# A nanobody against inorganic pyrophosphatase

Target, inorganic pyrophosphatase from Pseudomonadota: MSFAKVPAGKDAPNDIYVIVENPAKTPNTKYEVDKDMDCLIVDRFAPTMLSFPAHYGYINKTLGGDGDPVDAFVLTDINVVPGAVIRCKPIGMLVTEDESGMDEKLICVPHEKLDRRSAKFNDLDDVDDLFKAQLEHFYKHYKDLEEGKWVKISGWGNAAEAKEVIVKGIENYEG

Starting nanobody: DVQLQASGGGSVQAGGSLRLSCVASQNVSNFKFVGWYRQVPGSQRERVALIISNYIAYAGSVEGRFTISRDNAKNSIYLQMNNLKPEDSAVYYCRAYKGKHYWGQGTQVTVSS

Modelled complex:
Amino acid sequence: MSFAKVPAGKDAPNDIYVIVENPAKTPNTKYEVDKDMDCLIVDRFAPTMLSFPAHYGYINKTLGGDGDPVDAFVLTDINVVPGAVIRCKPIGMLVTEDESGMDEKLICVPHEKLDRRSAKFNDLDDVDDLFKAQLEHFYKHYKDLEEGKWVKISGWGNAAEAKEVIVKGIENYEG
Amino acid sequence: DVQLQASGGGSVQAGGSLRLSCVASQNVSNFKFVGWYRQVPGSQRERVALIISNYIAYAGSVEGRFTISRDNAKNSIYLQMNNLKPEDSAVYYCRAYKGKHYWGQGTQVTVSS
């Protein structure tokens, strides 16, 4: 399988593909797709015991505000392996700030063709308040043991704002 | 290879309308991304309107006044521009994506007050 060939979506921005680099609840290891080798590598062993509260990855063939592909979370209780490509719909986003600047991260659910329970999730207000709090807590603390690194949440965005981020990412992608 | 031919520019008074056309060398239904961009001398090209698959996005400054569309039978992409303002004066370019980005030559739009 080639990560480089994965399109941004079947019908972006409403119907997108997320390449999961780091599945939920997998501490200590941060995976990253290396674009030159077209494979999944270990980027680092994280000193924190905190883990991503949802599956985390990116939308290929997009260029985000930080010069990397647009990042995305996939909210599901179903396990996936690192490198899995999940067909999703965006329902919101969060904006983080770190030592390198501002970044947008999508909040997605699996596409309804994969999981009919996703039909109930269409906008940010459909995301559970505890999950939002868990994500805020995770970002506030997960780099605490890494010198000079930090993250904070600067804001939340709705589904329309998330789709605009995807559109801009596709628009700005040159390759 | 894809070739795009833009036309329909011209001069119009503020409040007027123009319709830009872009004829593609291939069926426009084959492009998941098509759009219109504009450029004022000394500035970067900026989005005016685009279609990605079934999704349409507009620049905030033109929303409600401009409409992008495509016509598969005529192999064309259109930009209907209504209620034109002097700040809409620019060279307008059509754009399509198929493996890489393709641009038409520009068509000048000039809006006088």
């Amino acid at each position: 399988m080639s990560f480089a060939k994965v399109p941004a979506g079947k019908d972006a921005p409403n119907d997108i593909y997320v390449i999961v680099e780091n599945p939920a609840k997998t501490p200590n290891t941060k995976y990253e797709v290396d674009k030159d080798m077209d494979c999944l590598i270990v980027d680092r062993f994280a000193p924190t015991m905190l883990s991503f509260p949802a599956h985390y990855g990116y939308i290929n063939k997009t260029l985000g505000g930080d010069g990397d592909p647009v990042d995305a979370f996939v909210l599901t209780d179903i396990n996936v392996v690192p490198g899995a490509v999940i067909r999703c719909k965006p329902i919101g986003m969060l904006v983080t700030e770190d030592e390198s600047g501002m970044d947008e991260k999508l909040i997605c659910v699996p596409h309804e063709k994969l999981d009919r329970r996703s039909a109930k999730f269409n906008d940010l207000d459909d995301v559970d308040d505890l999950f939002k709090a868990q994500l805020e807590h995770f970002y506030k603390h997960y780099k605490d043991l890494e010198e000079g690194k930090w993250v904070k949440i600067s804001g939340w965005g709705n589904a329309a704002e998330a789709k605009e981020v995807i559109v801009k990412g596709i628009e700005n992608y040159e390759g | 290879d894809v070739q795009l031919q833009a036309s329909g520019g011209g001069s119009v008074q503020a409040g007027g309308s123009l319709r830009l056309s872009c004829v593609a060398s291939q069926n426009v239904s084959n492009f998941k991304f098509v759009g219109w961009y504009r450029q004022v001398p000394g500035s970067q090209r900026e989005r005016v309107a685009l279609i990605i698959s079934n999704y349409i996005a507009y620049a905030g400054s033109v929303e409600g006044r401009f409409t992008i569309s495509r016509d598969n039978a005529k192999n064309s992409i259109y930009l209907q521009m209504n209620n034109l303002k002097p700040e809409d004066s620019a060279v307008y370019y059509c754009r399509a994506y198929k493996g890489k980005h393709y641009w038409g030559q520009g068509t000048q739009v000039t809006v006088s007050s």

The site joins a target helix (Lys163 to Glu171), the tail after it (Tyr173 to Gly175) and a loop (Asp11 to Asn14). Numbering is sequential along each chain, with no antibody scheme applied.

At the start, target Glu171 forms a salt bridge with binder Arg47, hydrogen-bonds to Tyr37 and Arg95, and lies against Phe33 and Leu50. The binder's CDR2 covers the adjoining helix surface and the loop. All structures and outcomes here are model predictions, untested by experiment.

## CDR2 and CDR3

Design 1 has isoleucine in place of Ser53, glutamine in place of Tyr55 and asparagine in place of Tyr97. Predicted affinity is sharply down. Ser53 ordinarily hydrogen-bonds to target Asp11, while Tyr55 rests on target Pro13, Lys163 and Val167. Losing that broad ring may be costly, but the variant has no reliable pose and the edits cannot be separated.

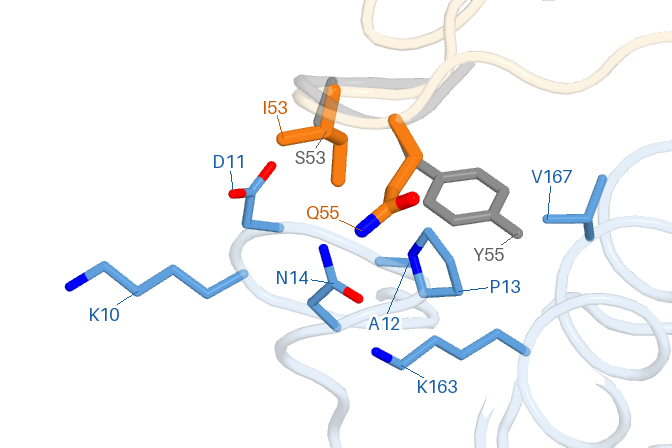
Gln55 and Ile53, laid onto the earlier pose near target Asp11, Pro13 and Val167, with old side chains gray, new ones orange and target residues blue. Here and below, any dashes link polar atoms that lie close in one sampled model; the discussion ignores those that don't recur across predictions.

Design 2 puts lysine in place of Tyr97 and aspartate in place of Gly99, both in CDR3. Binding-wise, it is predicted to be improved. The tyrosine only grazes target Gly175, whereas lysine hydrogen-bonds to the backbone of target Tyr173 and Gly175, as suits a flexible amine among carbonyl oxygens. Asp99, like glycine, hardly meets the target. Both edits are carried forward.

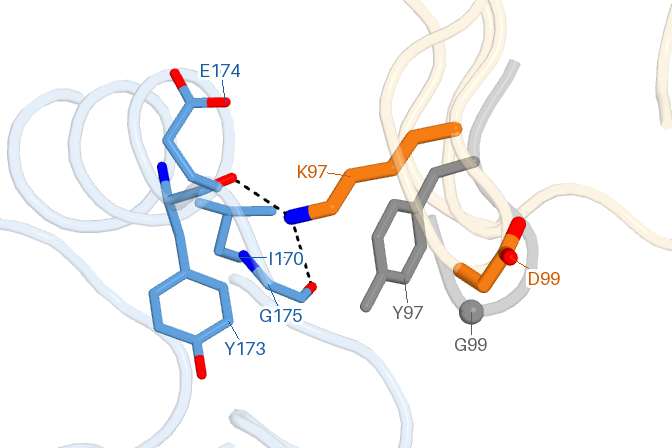
Lys97 and Asp99 with target Tyr173, Glu174 and Gly175.

Design 3 has proline in place of Leu50, aspartate in place of Ser53 and asparagine in place of Asp99. Under these edits, predicted binding is far worse, and no dependable pose emerges. Proline removes the leucine that lies on target Val167 and Glu171, and Asp53 would bring a negative charge beside target Asp11. Either could contribute.

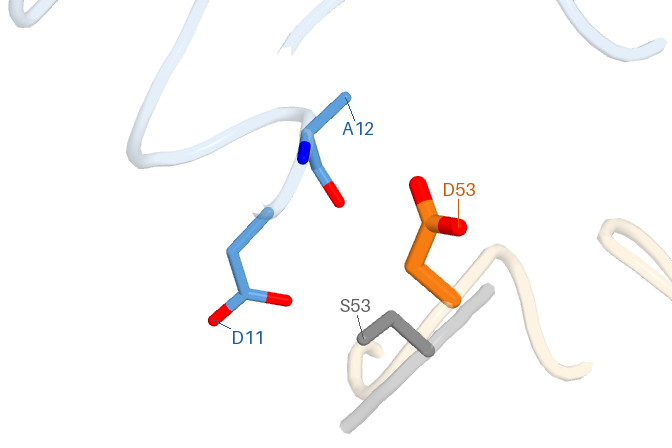
Asp53, laid onto the earlier pose by target Asp11 and Ala12.

Design 4 uses valine in place of Tyr55 and tyrosine in place of Lys97. Relative to the best design so far, it greatly reduces predicted binding. Its placement is uncertain, but valine probably cannot span target Pro13 and Val167 as the ring does, and the lysine that bonds to the tail is gone.

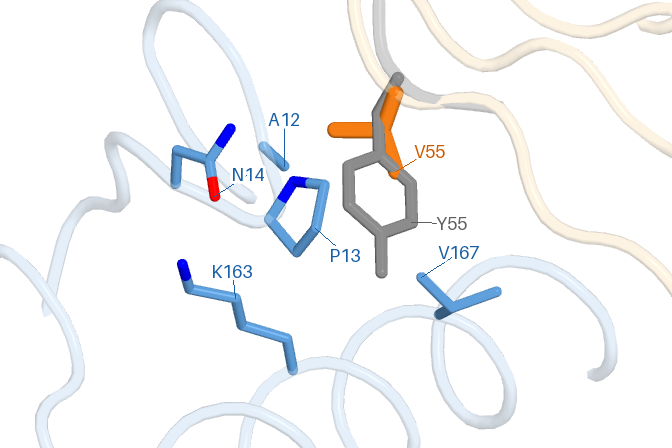
Valine in place of Tyr55, laid onto the earlier pose near target Pro13 and Val167.

Design 5 has methionine in place of both Asn54 and Asp99. Predicted affinity is down. Met54 lies against target Asp11, which Asn54 only brushes at this stage, and Met99 makes a backbone-to-backbone hydrogen bond with target Gly175. However, binder Leu50 loses contact with target Glu171. The new contacts may be poor compensation, particularly a nonpolar side chain against a carboxylate.

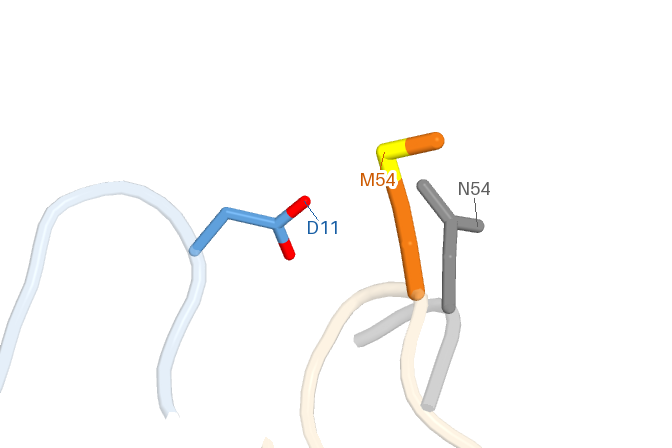
Methionine in place of Asn54, beside target Asp11.

Design 6 takes phenylalanine in place of Arg95 and lysine in place of His101. Binding-wise, it is predicted to be severely impaired. The original residues hydrogen-bond to the target backbone, Arg95 at Glu171 and His101 at Tyr173. Phenylalanine's side chain cannot donate such a bond, a plausible cost, though there is no trustworthy pose to check.

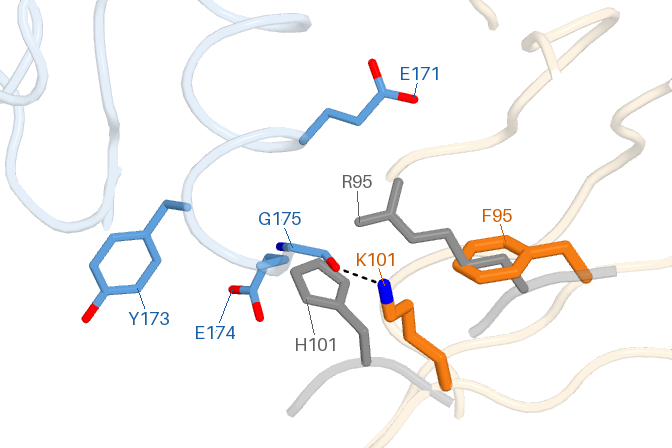
Phe95 and Lys101 with target Glu171 and Tyr173 to Gly175.

## The Asp11 loop and the helix face

Design 7 has only glycine in place of Ser53. Under this edit, predicted binding is about the same. The hydrogen bond to target Asp11 dwindles to a faint contact, suggesting that it is worth little, perhaps because water serves equally well. The best design so far keeps serine.

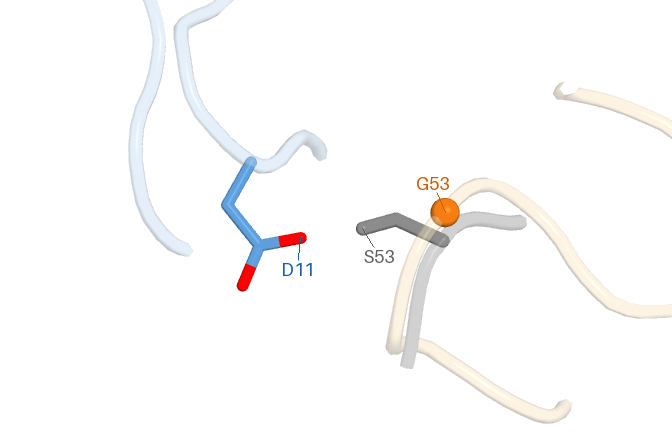
Glycine in place of Ser53, beside target Asp11.

Design 8 puts leucine in place of Lys32 in CDR1. Its predicted effect on binding is an improvement over the best design so far. Lysine has no lasting target contact, whereas leucine settles against target Ile170. Covering this hydrophobic side chain is the likely benefit, and Leu32 is kept.

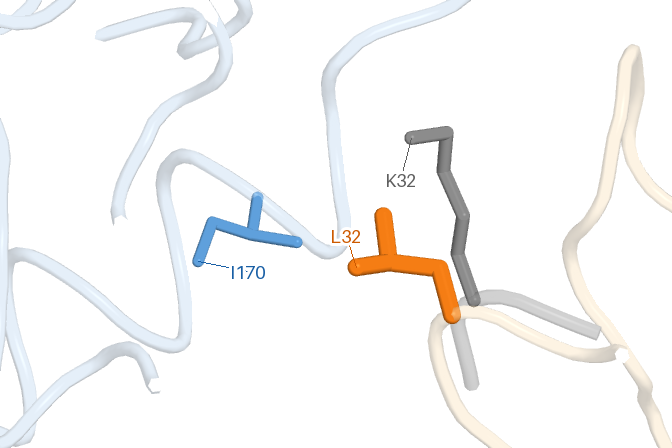
Leucine in place of Lys32, with target Ile170.

Design 9 combines isoleucine in place of Val28, leucine in place of Ile52 and glycine in place of Ser53. Predicted affinity is up. Position 28 makes no stable target contact with either residue. Leu52 keeps target Ile170 but trades Val167 for Ala12, linking helix and loop. Gly53 again gives up the bond to target Asp11, but binder Asn54 now hydrogen-bonds to that residue and lies against it, while Tyr55 leaves target Lys163. CDR2 may fit the loop better, though no single edit can be credited. All three are carried forward.

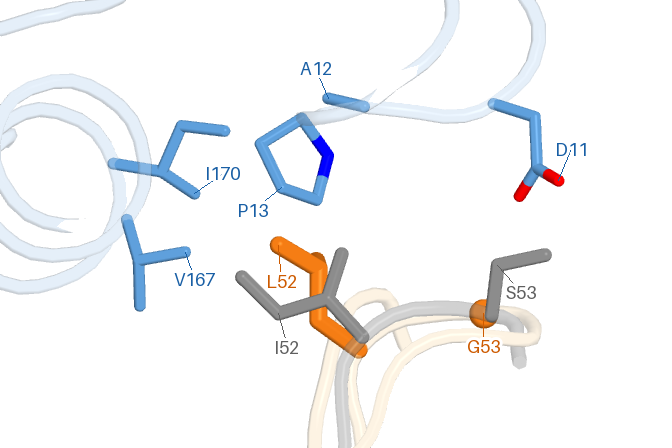
Leu52 and Gly53 with target Asp11, Ala12, Val167 and Ile170.

## The tail and its neighbours

Design 10 has serine in place of Asn54 and leucine in place of Lys97. Binding-wise, it is predicted to be badly impaired. Ser54 still hydrogen-bonds to target Asp11, including through backbone, but packs less. Leu97 cannot replace lysine's bond to target Gly175 and loses regular contact altogether. Binder Leu50 gains target Val167, while Phe33 loses target Ile170. The lost tail bond is a likely contributor.

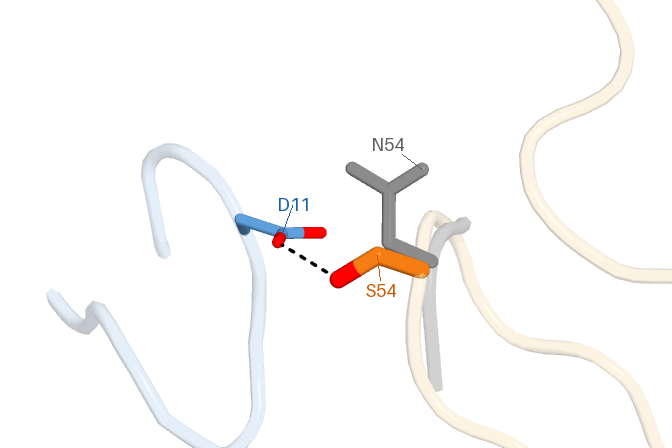
Serine in place of Asn54, beside target Asp11.

Design 11 has arginine in place of Lys97 and lysine in place of His101. Under these edits, predicted binding is worse. Arg97 bonds to the backbone of target Tyr173 instead of Gly175. Lys101 keeps histidine's bond to Tyr173, adds one to the Glu171 backbone and forms a salt bridge with target Glu174. Meanwhile, binder Leu50 and Arg95 both lose their hold on Glu171, which may outweigh the added polar contacts.

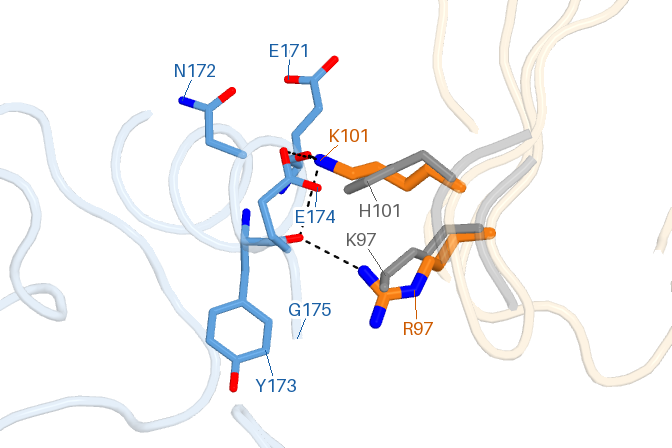
Arg97 and Lys101 with target Glu171 to Gly175.

## The CDR2 flanks and position 99

Design 12 uses isoleucine in place of both Leu50 and Tyr55, and serine in place of Asp99. Against the best design so far, it cuts predicted binding steeply, and its pose is unresolved. Isoleucine branches close to the backbone and may reproduce neither leucine's fit on target Glu171 nor tyrosine's coverage of target Pro13 and Val167.

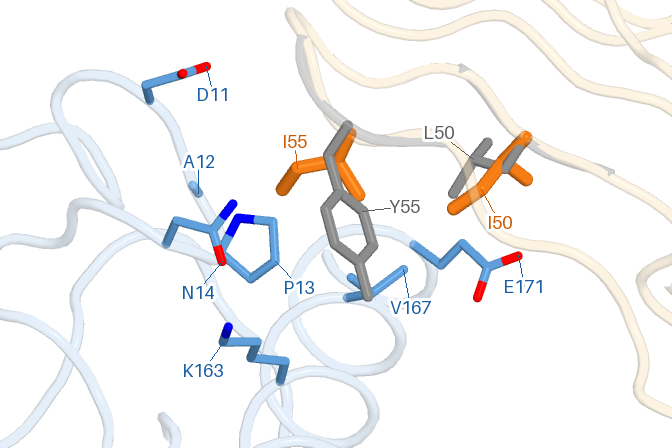
Ile50 and Ile55, laid onto the earlier pose near target Pro13, Val167 and Glu171.

Design 13 has only proline in place of Leu50. Predicted affinity is far down. Leucine's packing on target Glu171 shrinks to a glancing touch. Proline also lacks a backbone NH and may distort the binder strand. This edit alone could account for the drop in design 3.

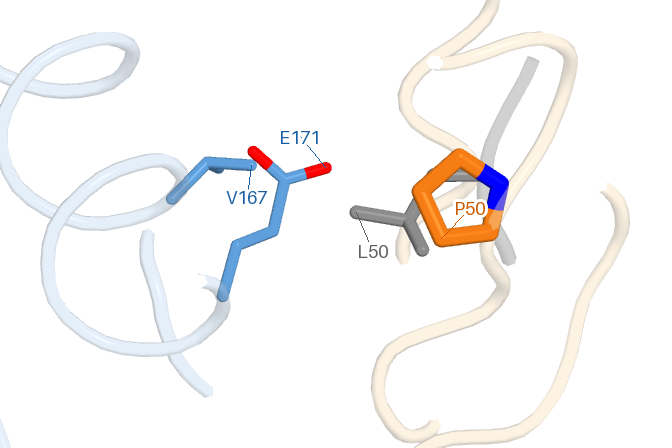
Proline in place of Leu50, with target Val167 and Glu171.

Design 14 has only asparagine in place of Asp99. Binding-wise, it is predicted to be impaired. Both residues merely skim target Gly175, so the contacts do not explain the difference.

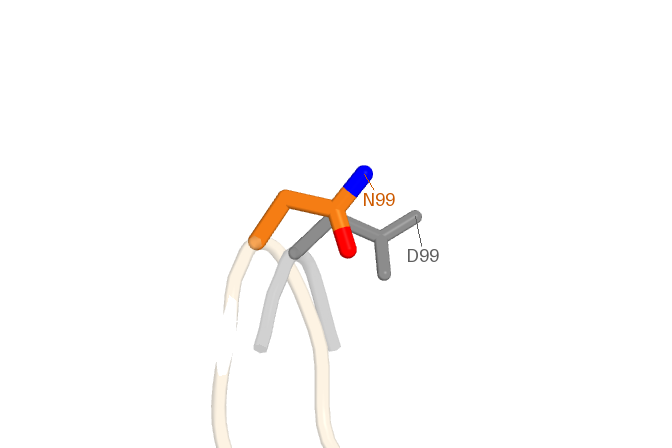
Asparagine in place of Asp99, with no target residue close enough to draw.

Design 15 puts tryptophan in place of Leu52, lysine in place of Gly53 and methionine in place of Tyr55. Under these edits, predicted binding is much worse, with no credible pose. Tryptophan may crowd the space leucine fills between target Ala12 and Ile170, and methionine lacks the flat ring that covers target Pro13 and Val167.

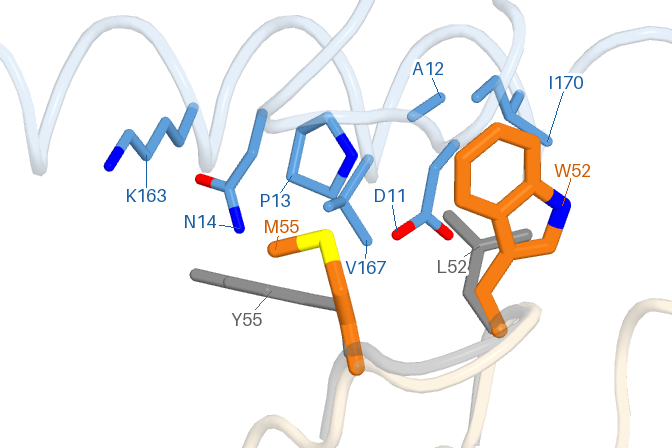
Trp52 and Met55, laid onto the earlier pose near target Ala12, Pro13, Val167 and Ile170.

## The whole interface

The best overall is design 9, which carries Ile28, Leu32, Leu52, Gly53, Lys97 and Asp99. It has a confidently modelled interface and is predicted to bind far better than the start.

Its sequence: DVQLQASGGGSVQAGGSLRLSCVASQNISNFLFVGWYRQVPGSQRERVALILGNYIAYAGSVEGRFTISRDNAKNSIYLQMNNLKPEDSAVYYCRAKKDKHYWGQGTQVTVSS

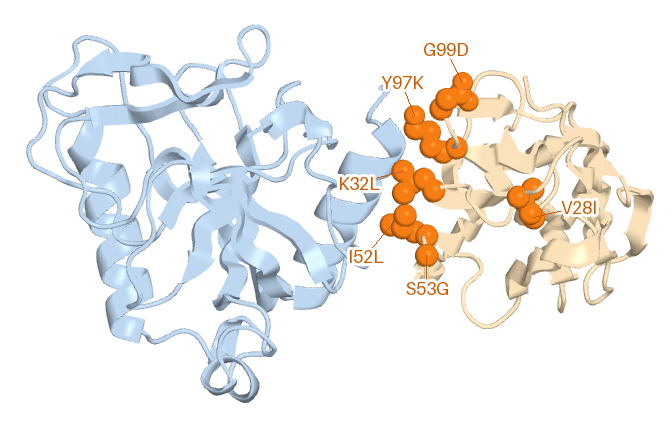
The final complex, target pale blue and binder pale orange, with side chains that differ from the start as orange spheres.

The predictions favor a binder built around target Glu171. Binder Arg47 pairs with it and with target Glu164, Tyr37 and Arg95 supply hydrogen bonds, and Phe33 and Leu50 enclose it. Tyr37, Arg47 and Phe33 are never edited, so their importance is inferred from contacts alone.

On the hydrophobic patch, the predictions favor leucine at binder position 52 and tyrosine at 55. Every design replacing that tyrosine fares far worse, though always alongside other edits. Leucine also beats lysine at 32, although its contact with target Ile170 is not among the main ones in the final model. At target Asp11, a small residue at binder position 53 and a polar Asn54 suffice. The tail suits hydrogen-bond donors, as in binder Lys97 and His101, with aspartate preferred to asparagine at 99.

The predictions argue against proline at 50, nonpolar replacements for the CDR3 donors, and extra contacts gained at the expense of those around target Glu171.